# A nanobody against a thioesterase-like protein

The starting design is a nanobody lying against the strands and adjoining loops of a fluoroacetyl-CoA-specific thioesterase-like domain-containing protein from Actinomycetota.

Target sequence: MKSPEEVIGTVGLTVMTVRAGDTSVAMGIGDLPIVSQSHLMSLMEHAAIISMDEHLDPDESTIPISFEMITLSPASIGAELNGISRCIEVENRELTFECEVYEGERQVAAAMIKRSAVERVSFLARTAAQSLISEN

Starting nanobody: QVQLQESGGGSVQAGGSLRLSCVASGSIFYILRMDWYRQAPGKQRELVAGIWWTGTTKYGDFVKGRFTISRDNAKNTVYLQMDSLKPEDTAVYYCAARGPGRRGSGVDYWGHGTQVTVSS

In silico complex, binder last:
Amino acid sequence: MKSPEEVIGTVGLTVMTVRAGDTSVAMGIGDLPIVSQSHLMSLMEHAAIISMDEHLDPDESTIPISFEMITLSPASIGAELNGISRCIEVENRELTFECEVYEGERQVAAAMIKRSAVERVSFLARTAAQSLISEN
Amino acid sequence: QVQLQESGGGSVQAGGSLRLSCVASGSIFYILRMDWYRQAPGKQRELVAGIWWTGTTKYGDFVKGRFTISRDNAKNTVYLQMDSLKPEDTAVYYCAARGPGRRGSGVDYWGHGTQVTVSS
């Protein structure tokens, strides 16, 4: 991973158009045909991941640590949503992102996201070992 | 519209303390971050501290450790506790509220400012 000075301030941008399958009612987590909070979360997480594309080493990835979110306004089927992520802090291998979702000028959601940089191979090896230990 | 009103400024001797307050009123549902900025004569306005709706804080490099930002959501008030004050901290201190990030990292609302004067 690049130095904190190079990582802090990086921006990621994503876009989605709300489809019928992206709604709370379609996902069984509400009865209204508005974009689900889980899809808003995914949009912001994706923006955070994209912001790191040029700042991780080839053998690195990031894993989710925490996600704090507030929904500020609903969005209907057909809405075009823009997700924005900015890295605001790096502490050791932990990254903090300020994230937002907009429909035009209207803010739909906000989040504070934490992700940790990991070495891909060693992380997956530890995960596999944990499954073997739990059999006991 | 959001209105911001600062208080708690004044004069203090070096080594002293002050506590600034900023009360937000109006359409505060859209305020996700509140900041303190300062501007000394002949200098650019600079970030002192910020606090997000989650409680996450950030400080300018020069003030971390001496100043503490906090908030009281029930009163829609943000505080800046300033300890170990130095003459270099003399400035007008502004409360600010940050709006949607699509227009960049700009401040949407400014208070009128409160003077802090630190004498040697």
């Amino acid at each position: 991973m690049k130095s904190p000075e190079e990582v802090i301030g990086t921006v990621g941008l994503t876009v989605m158009t709300v489809r019928a399958g992206d709604t709370s009612v379609a996902m069984g987590i509400g009865d209204l045909p508005i974009v689900s909070q889980s899809h808003l979360m995914s949009l912001m997480e994706h923006a955070a991941i994209i912001s790191m594309d040029e700042h991780l080493d080839p053998d690195e990835s990031t894993i989710p640590i925490s996600f704090e979110m507030i929904t500020l306004s609903p969005a209907s089927i057909g809405a075009e949503l823009n997700g924005i992520s900015r890295c605001i802090e790096v502490e050791n291998r932990e990254l903090t992102f300020e994230c937002e979702v907009y429909e035009g000028e209207r803010q739909v959601a906000a989040a504070m996201i934490k992700r940790s940089a990991v070495e891909r191979v060693s992380f997956l090896a530890r995960t596999a070992a944990q499954s073997l230990i739990s059999e006991n | 519209q959001v209105q911001l009103q600062e208080s708690g400024g004044g004069s203090v001797q070096a080594g002293g303390s002050l506590r600034l307050s900023c009360v937000a009123s109006g359409s505060i549902f859209y305020i996700l971050r509140m900041d303190w900025y300062r501007q000394a004569p002949g200098k650019q306005r600079e970030l002192v501290a910020g606090i997000w709706w989650t409680g996450t804080t950030k400080y300018g490099d020069f003030v971390k450790g001496r100043f503490t930002i906090s908030r009281d959501n029930a009163k829609n008030t943000v505080y800046l506790q300033m300890d170990s004050l130095k003459p270099e901290d003399t400035a007008v201190y502004y409360c600010a509220a940050r709006g949607p990030g699509r227009r960049g990292s700009g401040v949407d609302y400014w208070g009128h400012g409160t003077q802090v004067t630190v004498s040697s």

Numbering is sequential along each chain, rather than by an antibody scheme. In the binder's CDR1, Leu32 rests on target Leu72 and Ala110. In CDR2, Trp52 packs against target Ile88, Glu98 and Met112 and hydrogen-bonds to that glutamate. Binder Trp53 covers target Met69, Ile70, Ala110 and Ala111, while binder Thr54 meets target Glu68 and Met112. In CDR3, Arg98 forms a salt bridge with target Glu98 but sits near the target's like-charged Arg86.

Every structure and binding effect here is computed, not measured. Each trial makes replacements in the binder and is compared with the parent, the best design so far.

## Trial 1: P100W

P100W computes as negative for binding. Binder Pro100, in CDR3, only grazes target Gln107, and with tryptophan the complex has no reliable pose. The large indole may not fit, or the loop may miss proline's rigidity.

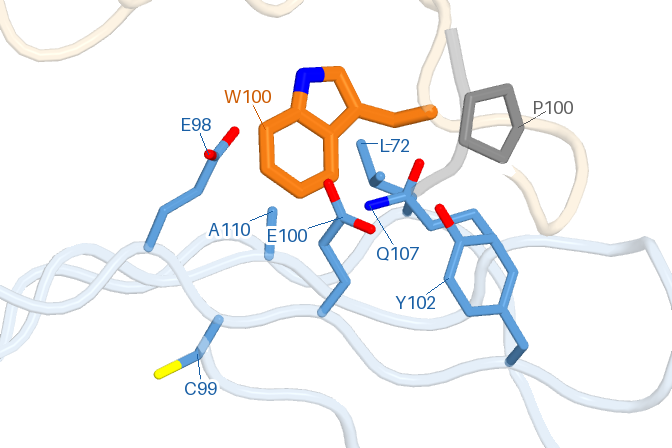
P100W near target Leu72, Tyr102 and Gln107, with old side chains gray, new ones orange and target residues blue. Throughout, dashed lines are the polar contacts of just the one model drawn; the text follows the consensus of the predictions, so the two can differ.

## Trial 2: L32I and R102K

The predicted effect of L32I with R102K is reduced engagement. Binder Leu32 packs on target Leu72 and Ala110, while CDR3's Arg102 brushes target Tyr102. The variant cannot be placed confidently. Isoleucine branches nearer the backbone and may fit less well, though the lysine could also contribute.

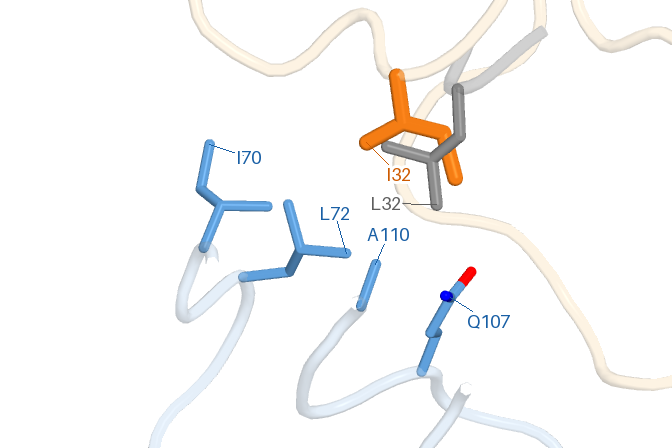
L32I beside target Ile70, Leu72 and Ala110.

## Trial 3: W52Y and G101Y

W52Y with G101Y is predicted to be strongly detrimental, leaving no dependable pose. Tyrosine may not reproduce binder Trp52's combined packing and hydrogen bonding. Binder Gly101 hardly meets target Tyr102, but a ring there could also strain CDR3.

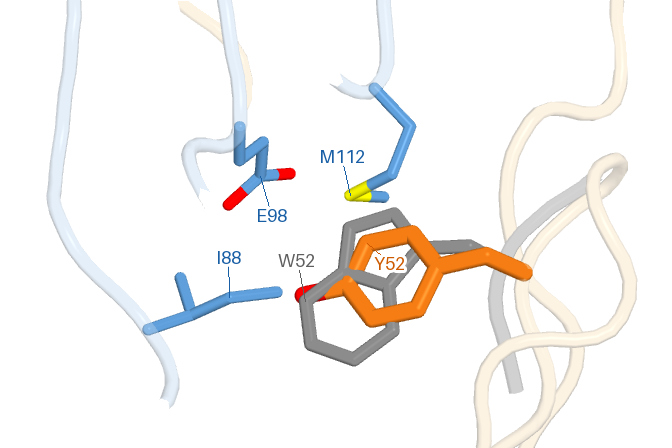
W52Y beside target Ile88, Glu98 and Met112.

## Trial 4: W53L and S105N

W53L with S105N yields a much looser binder in the model, with its placement uncertain. Binder Ser105 has no lasting target contact, so suspicion falls on position 53, where leucine offers less surface than tryptophan to target Ile70, Ala110 and Ala111.

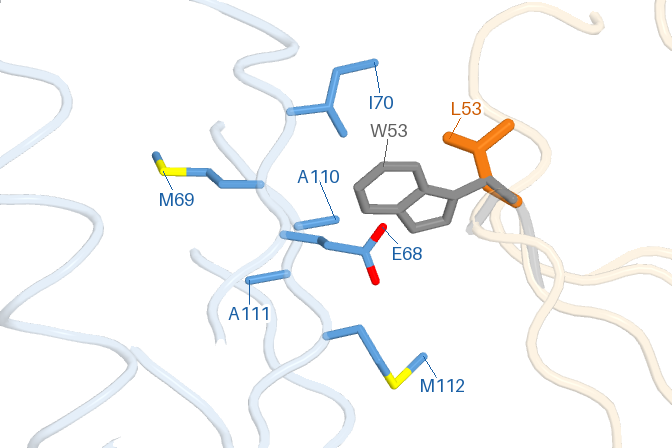
W53L beside target Met69, Ile70, Ala110 and Ala111.

## Trial 5: P100V and R103Q

Introducing P100V and R103Q raises predicted affinity. Binder Val100 keeps proline's light touch on target Gln107 and also reaches Leu72. Binder Gln103 brushes target Arg106, whereas the arginine brushed Glu105. Binder Gly104 gains a backbone-to-backbone hydrogen bond with target Gln107, suggesting that CDR3 settles more favorably. Neither replacement can be credited alone, and both enter the parent.

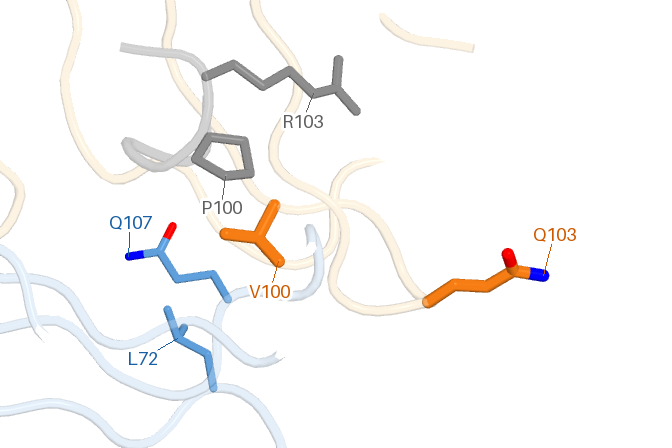
P100V and R103Q, with target Leu72 and Gln107.

## Trial 6: W52Y and T54W

W52Y with T54W computes as strongly negative, and no convincing pose emerges. Binder Trp52 again loses its indole, while a bulky ring replaces the small Thr54 against target Glu68. Both variants carrying Tyr52 fare badly, which suggests that tryptophan matters without isolating it.

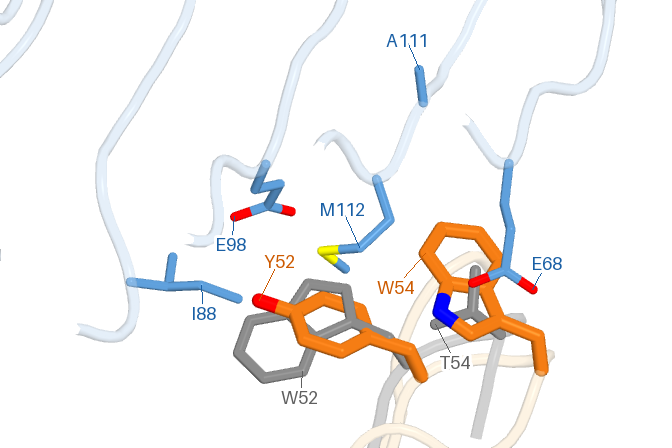
T54W and W52Y near target Glu68, Ile88, Glu98 and Met112.

## Trial 7: T56S

With T56S, modelled engagement falls below the parent's. Binder Thr56, in CDR2, lightly touches target Ile88 and Met112, but serine reaches only Met112. Threonine's methyl group probably supplies useful nonpolar contact at this edge.

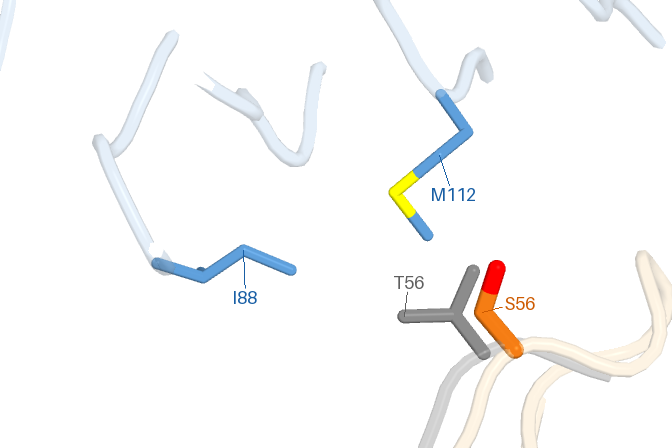
T56S beside target Ile88 and Met112.

## Trial 8: W53F

W53F is predicted to be highly detrimental. The parent's Trp53 spans target Glu68, Met69, Ile70, Ala110 and Ala111, and phenylalanine leaves the pose unresolved. This single replacement shows that aromatic character is not enough. The indole's breadth is probably needed over the small alanines.

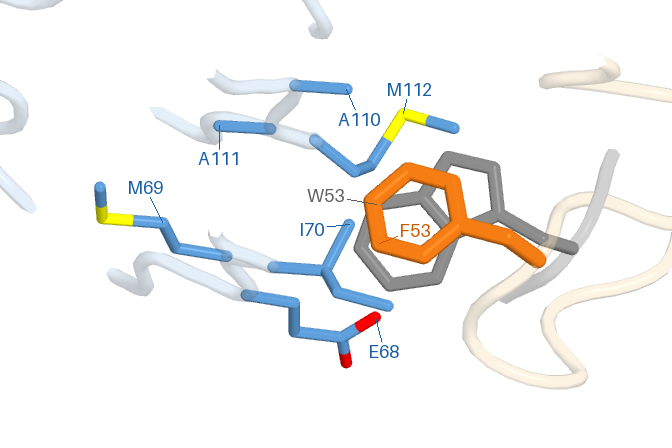
W53F beside target Ile70, Ala110 and Ala111.

## Trial 9: L32Y, W53Y, R98I and S105D

Together, L32Y, W53Y, R98I and S105D yield a far looser predicted binder with no trustworthy pose. Tyrosine enlarges binder position 32 against target Leu72 and shrinks position 53. Isoleucine cannot keep binder Arg98's salt bridges with target Glu98 and Glu100, and binder Asp105 puts negative charge near target Glu105. Any of these could hurt.

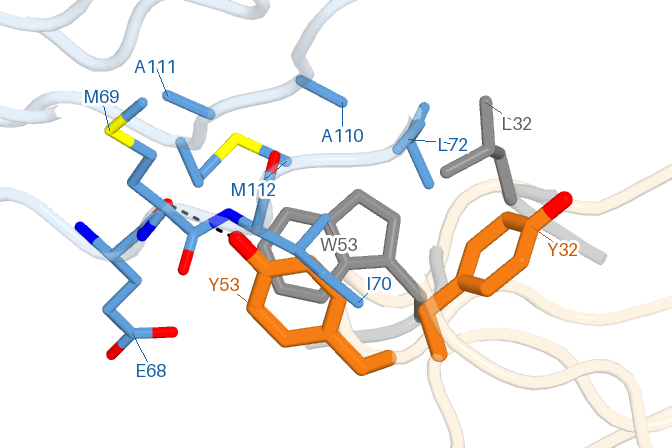
W53Y and L32Y near target Ile70, Leu72 and Ala110.

## Trial 10: G106V

Introducing G106V raises computed affinity. Binder Gly106, in CDR3, just skims target Glu105, whereas valine packs against Gln107. Binder Val100 also now packs on target Leu72, although binder Arg98 loses its salt bridge with target Glu98. Added packing, and perhaps a stiffer loop, appear to outweigh that loss. Val106 joins the parent.

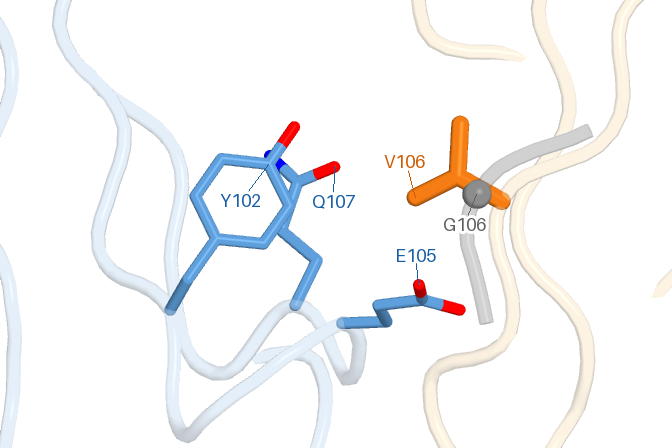
G106V near target Tyr102, Glu105 and Gln107.

## Trial 11: Y30V, I31L, W53I and V100P

The combination of Y30V, I31L, W53I and V100P computes as strongly negative, without a credible pose. Binder Tyr30, in CDR1, packs on target Ile70 and Leu72, while binder Ile31 makes no stable contact. Losing the binder's Trp53 could explain the result, and Val100's packing on target Leu72 is also at stake, so little can be concluded about CDR1.

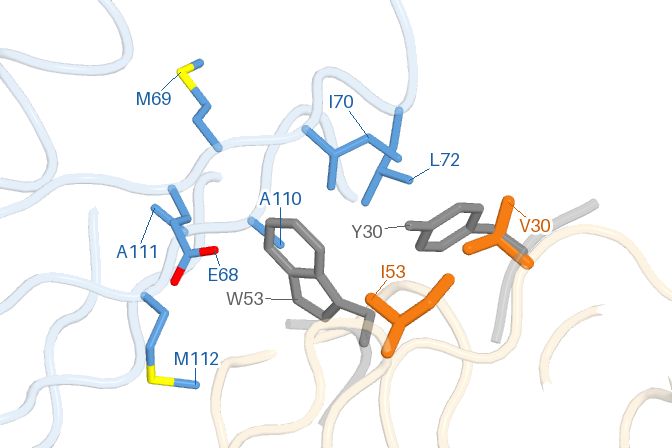
W53I and Y30V near target Ile70, Leu72 and Ala110.

## Trial 12: L32Y, T54W, R102M and Q103T

Under L32Y, T54W, R102M and Q103T, predicted engagement drops sharply and the placement becomes unreliable. Binder Arg102 and Gln103 only skim the target. Crowding seems likelier at binder position 32, against target Leu72, or position 54, against target Glu68 and Met112.

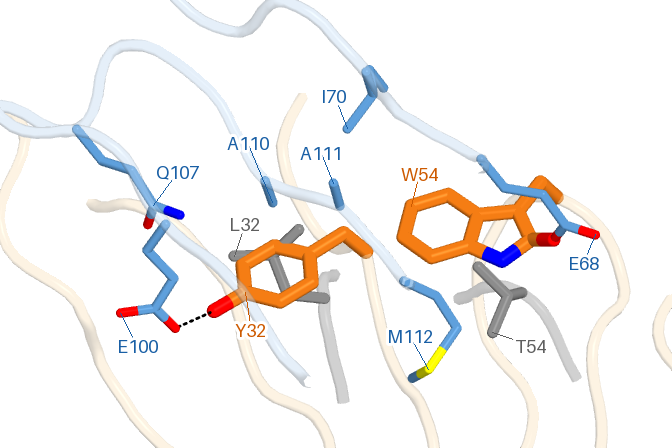
T54W and L32Y near target Glu68, Ile70, Ala110 and Met112.

## Trial 13: Y30F and W53K

Y30F with W53K is expected to be very detrimental, and the model finds no settled pose. Binder Phe30 retains a ring for target Ile70 and Leu72. Binder Lys53 is the likelier cause, trading a broad ring for a charged chain over a largely nonpolar patch.

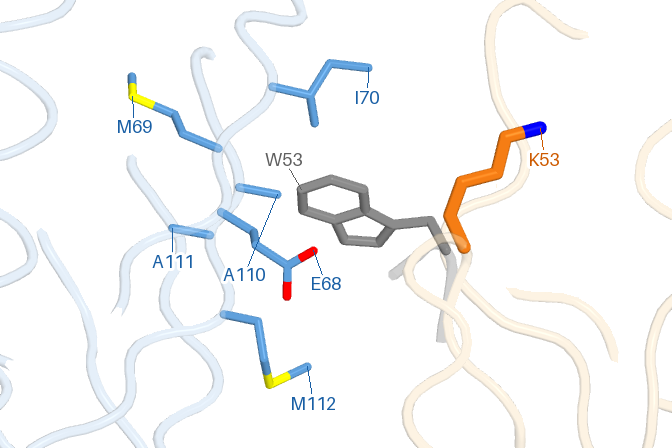
W53K beside target Ile70, Ala110 and Ala111.

## Trial 14: R33K and R102E

R33K with R102E yields a binder predicted to be about equivalent to the parent. Binder position 33 holds no steady contact with either side chain, and position 102 grazes target Leu72 with either charge, which may explain the tolerance. Binder Phe29 loses its packing on target Leu72. The parent stays.

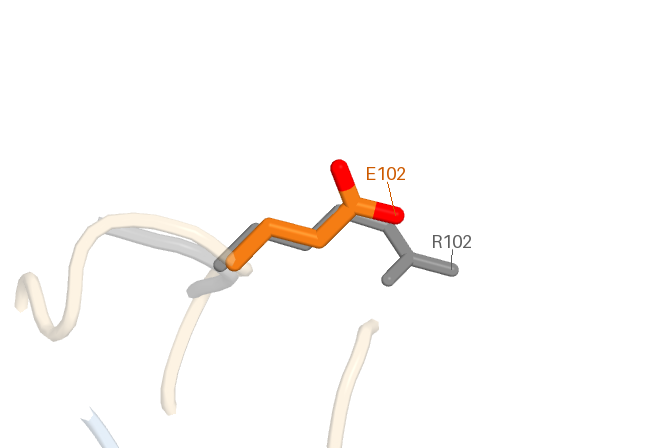
R102E, with no target residue close enough to be drawn.

## Trial 15: Y30V, K58R, R98K and D108N

Introducing Y30V, K58R, R98K and D108N raises predicted affinity. The parent's Arg98 scarcely reaches target Glu100, but lysine forms a salt bridge with it and hydrogen-bonds to target Tyr102 and Gln107. Binder Val30 preserves tyrosine's packing on target Ile70 and Leu72, and binder Leu32 regains target Ala110.

Binder Arg58 gives up lysine's hydrogen bond to the target Ile88 backbone, while binder position 108 remains without steady contact. Lys98's compact amine, well suited to this polar cluster, is a plausible but unisolated cause. All four replacements carry forward.

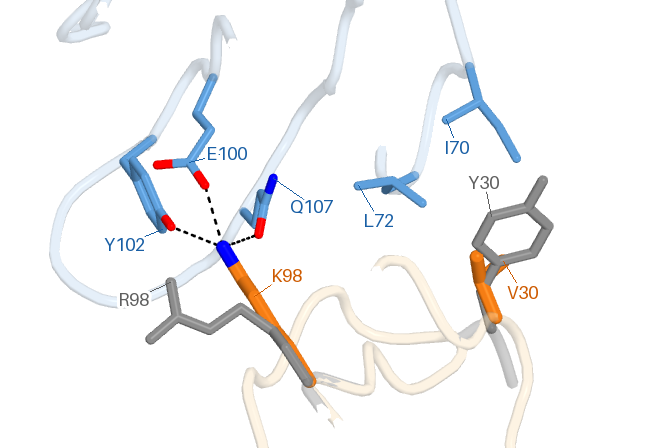
R98K and Y30V near target Ile70, Leu72, Glu100, Tyr102 and Gln107.

## Trial 16: Q103D

Q103D computes as roughly flat for binding. Binder Gln103 brushes target Ser73 and Arg106, and aspartate brushes only Arg106. The opposite charges form no salt bridge, and the parent is retained.

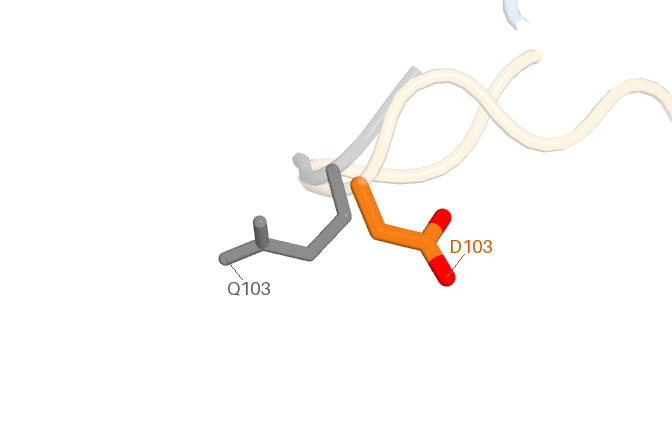
Q103D, with no target residue near enough to appear.

## Trial 17: L32F

The predicted effect of L32F is greatly reduced engagement. Binder Leu32 fits against target Leu72 and Ala110, whereas phenylalanine gives no secure pose. With isoleucine and tyrosine also appearing in poorer variants, this spot seems to select for shape as well as hydrophobicity.

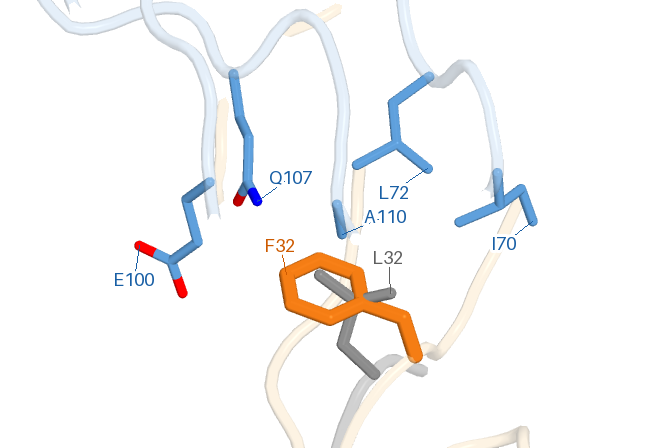
L32F beside target Ile70, Leu72 and Ala110.

## The resulting design

The best design comes from trial 15 and carries Y30V, K58R, R98K, P100V, R103Q, G106V and D108N. It is predicted to bind far better than the start, with moderate confidence in the interface.

Final nanobody: QVQLQESGGGSVQAGGSLRLSCVASGSIFVILRMDWYRQAPGKQRELVAGIWWTGTTRYGDFVKGRFTISRDNAKNTVYLQMDSLKPEDTAVYYCAAKGVGRQGSVVNYWGHGTQVTVSS

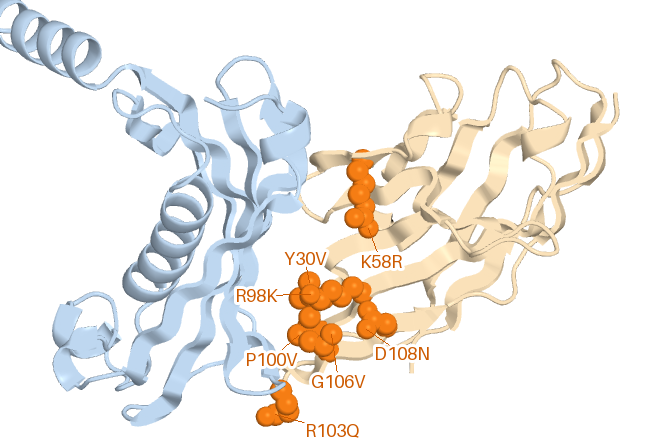
The final complex, with the target pale blue, the binder pale orange and side chains that differ from the start as orange spheres.

## What this target wants

The predictions favor broad aromatic packing on the target's strands: binder Trp53 over Ile70, Ala110 and Ala111, and binder Trp52 over Ile88 and Met112, with a hydrogen bond to target Glu98. Beside them, the binder's small Thr54 and Thr56 suit target Met112. Target Leu72 draws nonpolar packing from binder Phe29, Val30, Leu32 and Val100.

The target's acidic residues favor positive partners. In the final model, binder Lys98 pairs with target Glu100 and hydrogen-bonds to target Tyr102 and Gln107, while binder Arg33 now pairs with target Glu98. The binder's Gly104 backbone also bonds to target Gln107. Valine is favored over glycine at binder position 106, although its direct packing is not evident in the final model.

Binder positions 102 and 103 appear tolerant of charge changes. The predictions argue against replacing Trp53, trimming Thr56 or putting a ring at position 32, and against tryptophan at 100. Less certainly, since these replacements never appear alone, they also disfavor tyrosine at 52 and tryptophan at 54.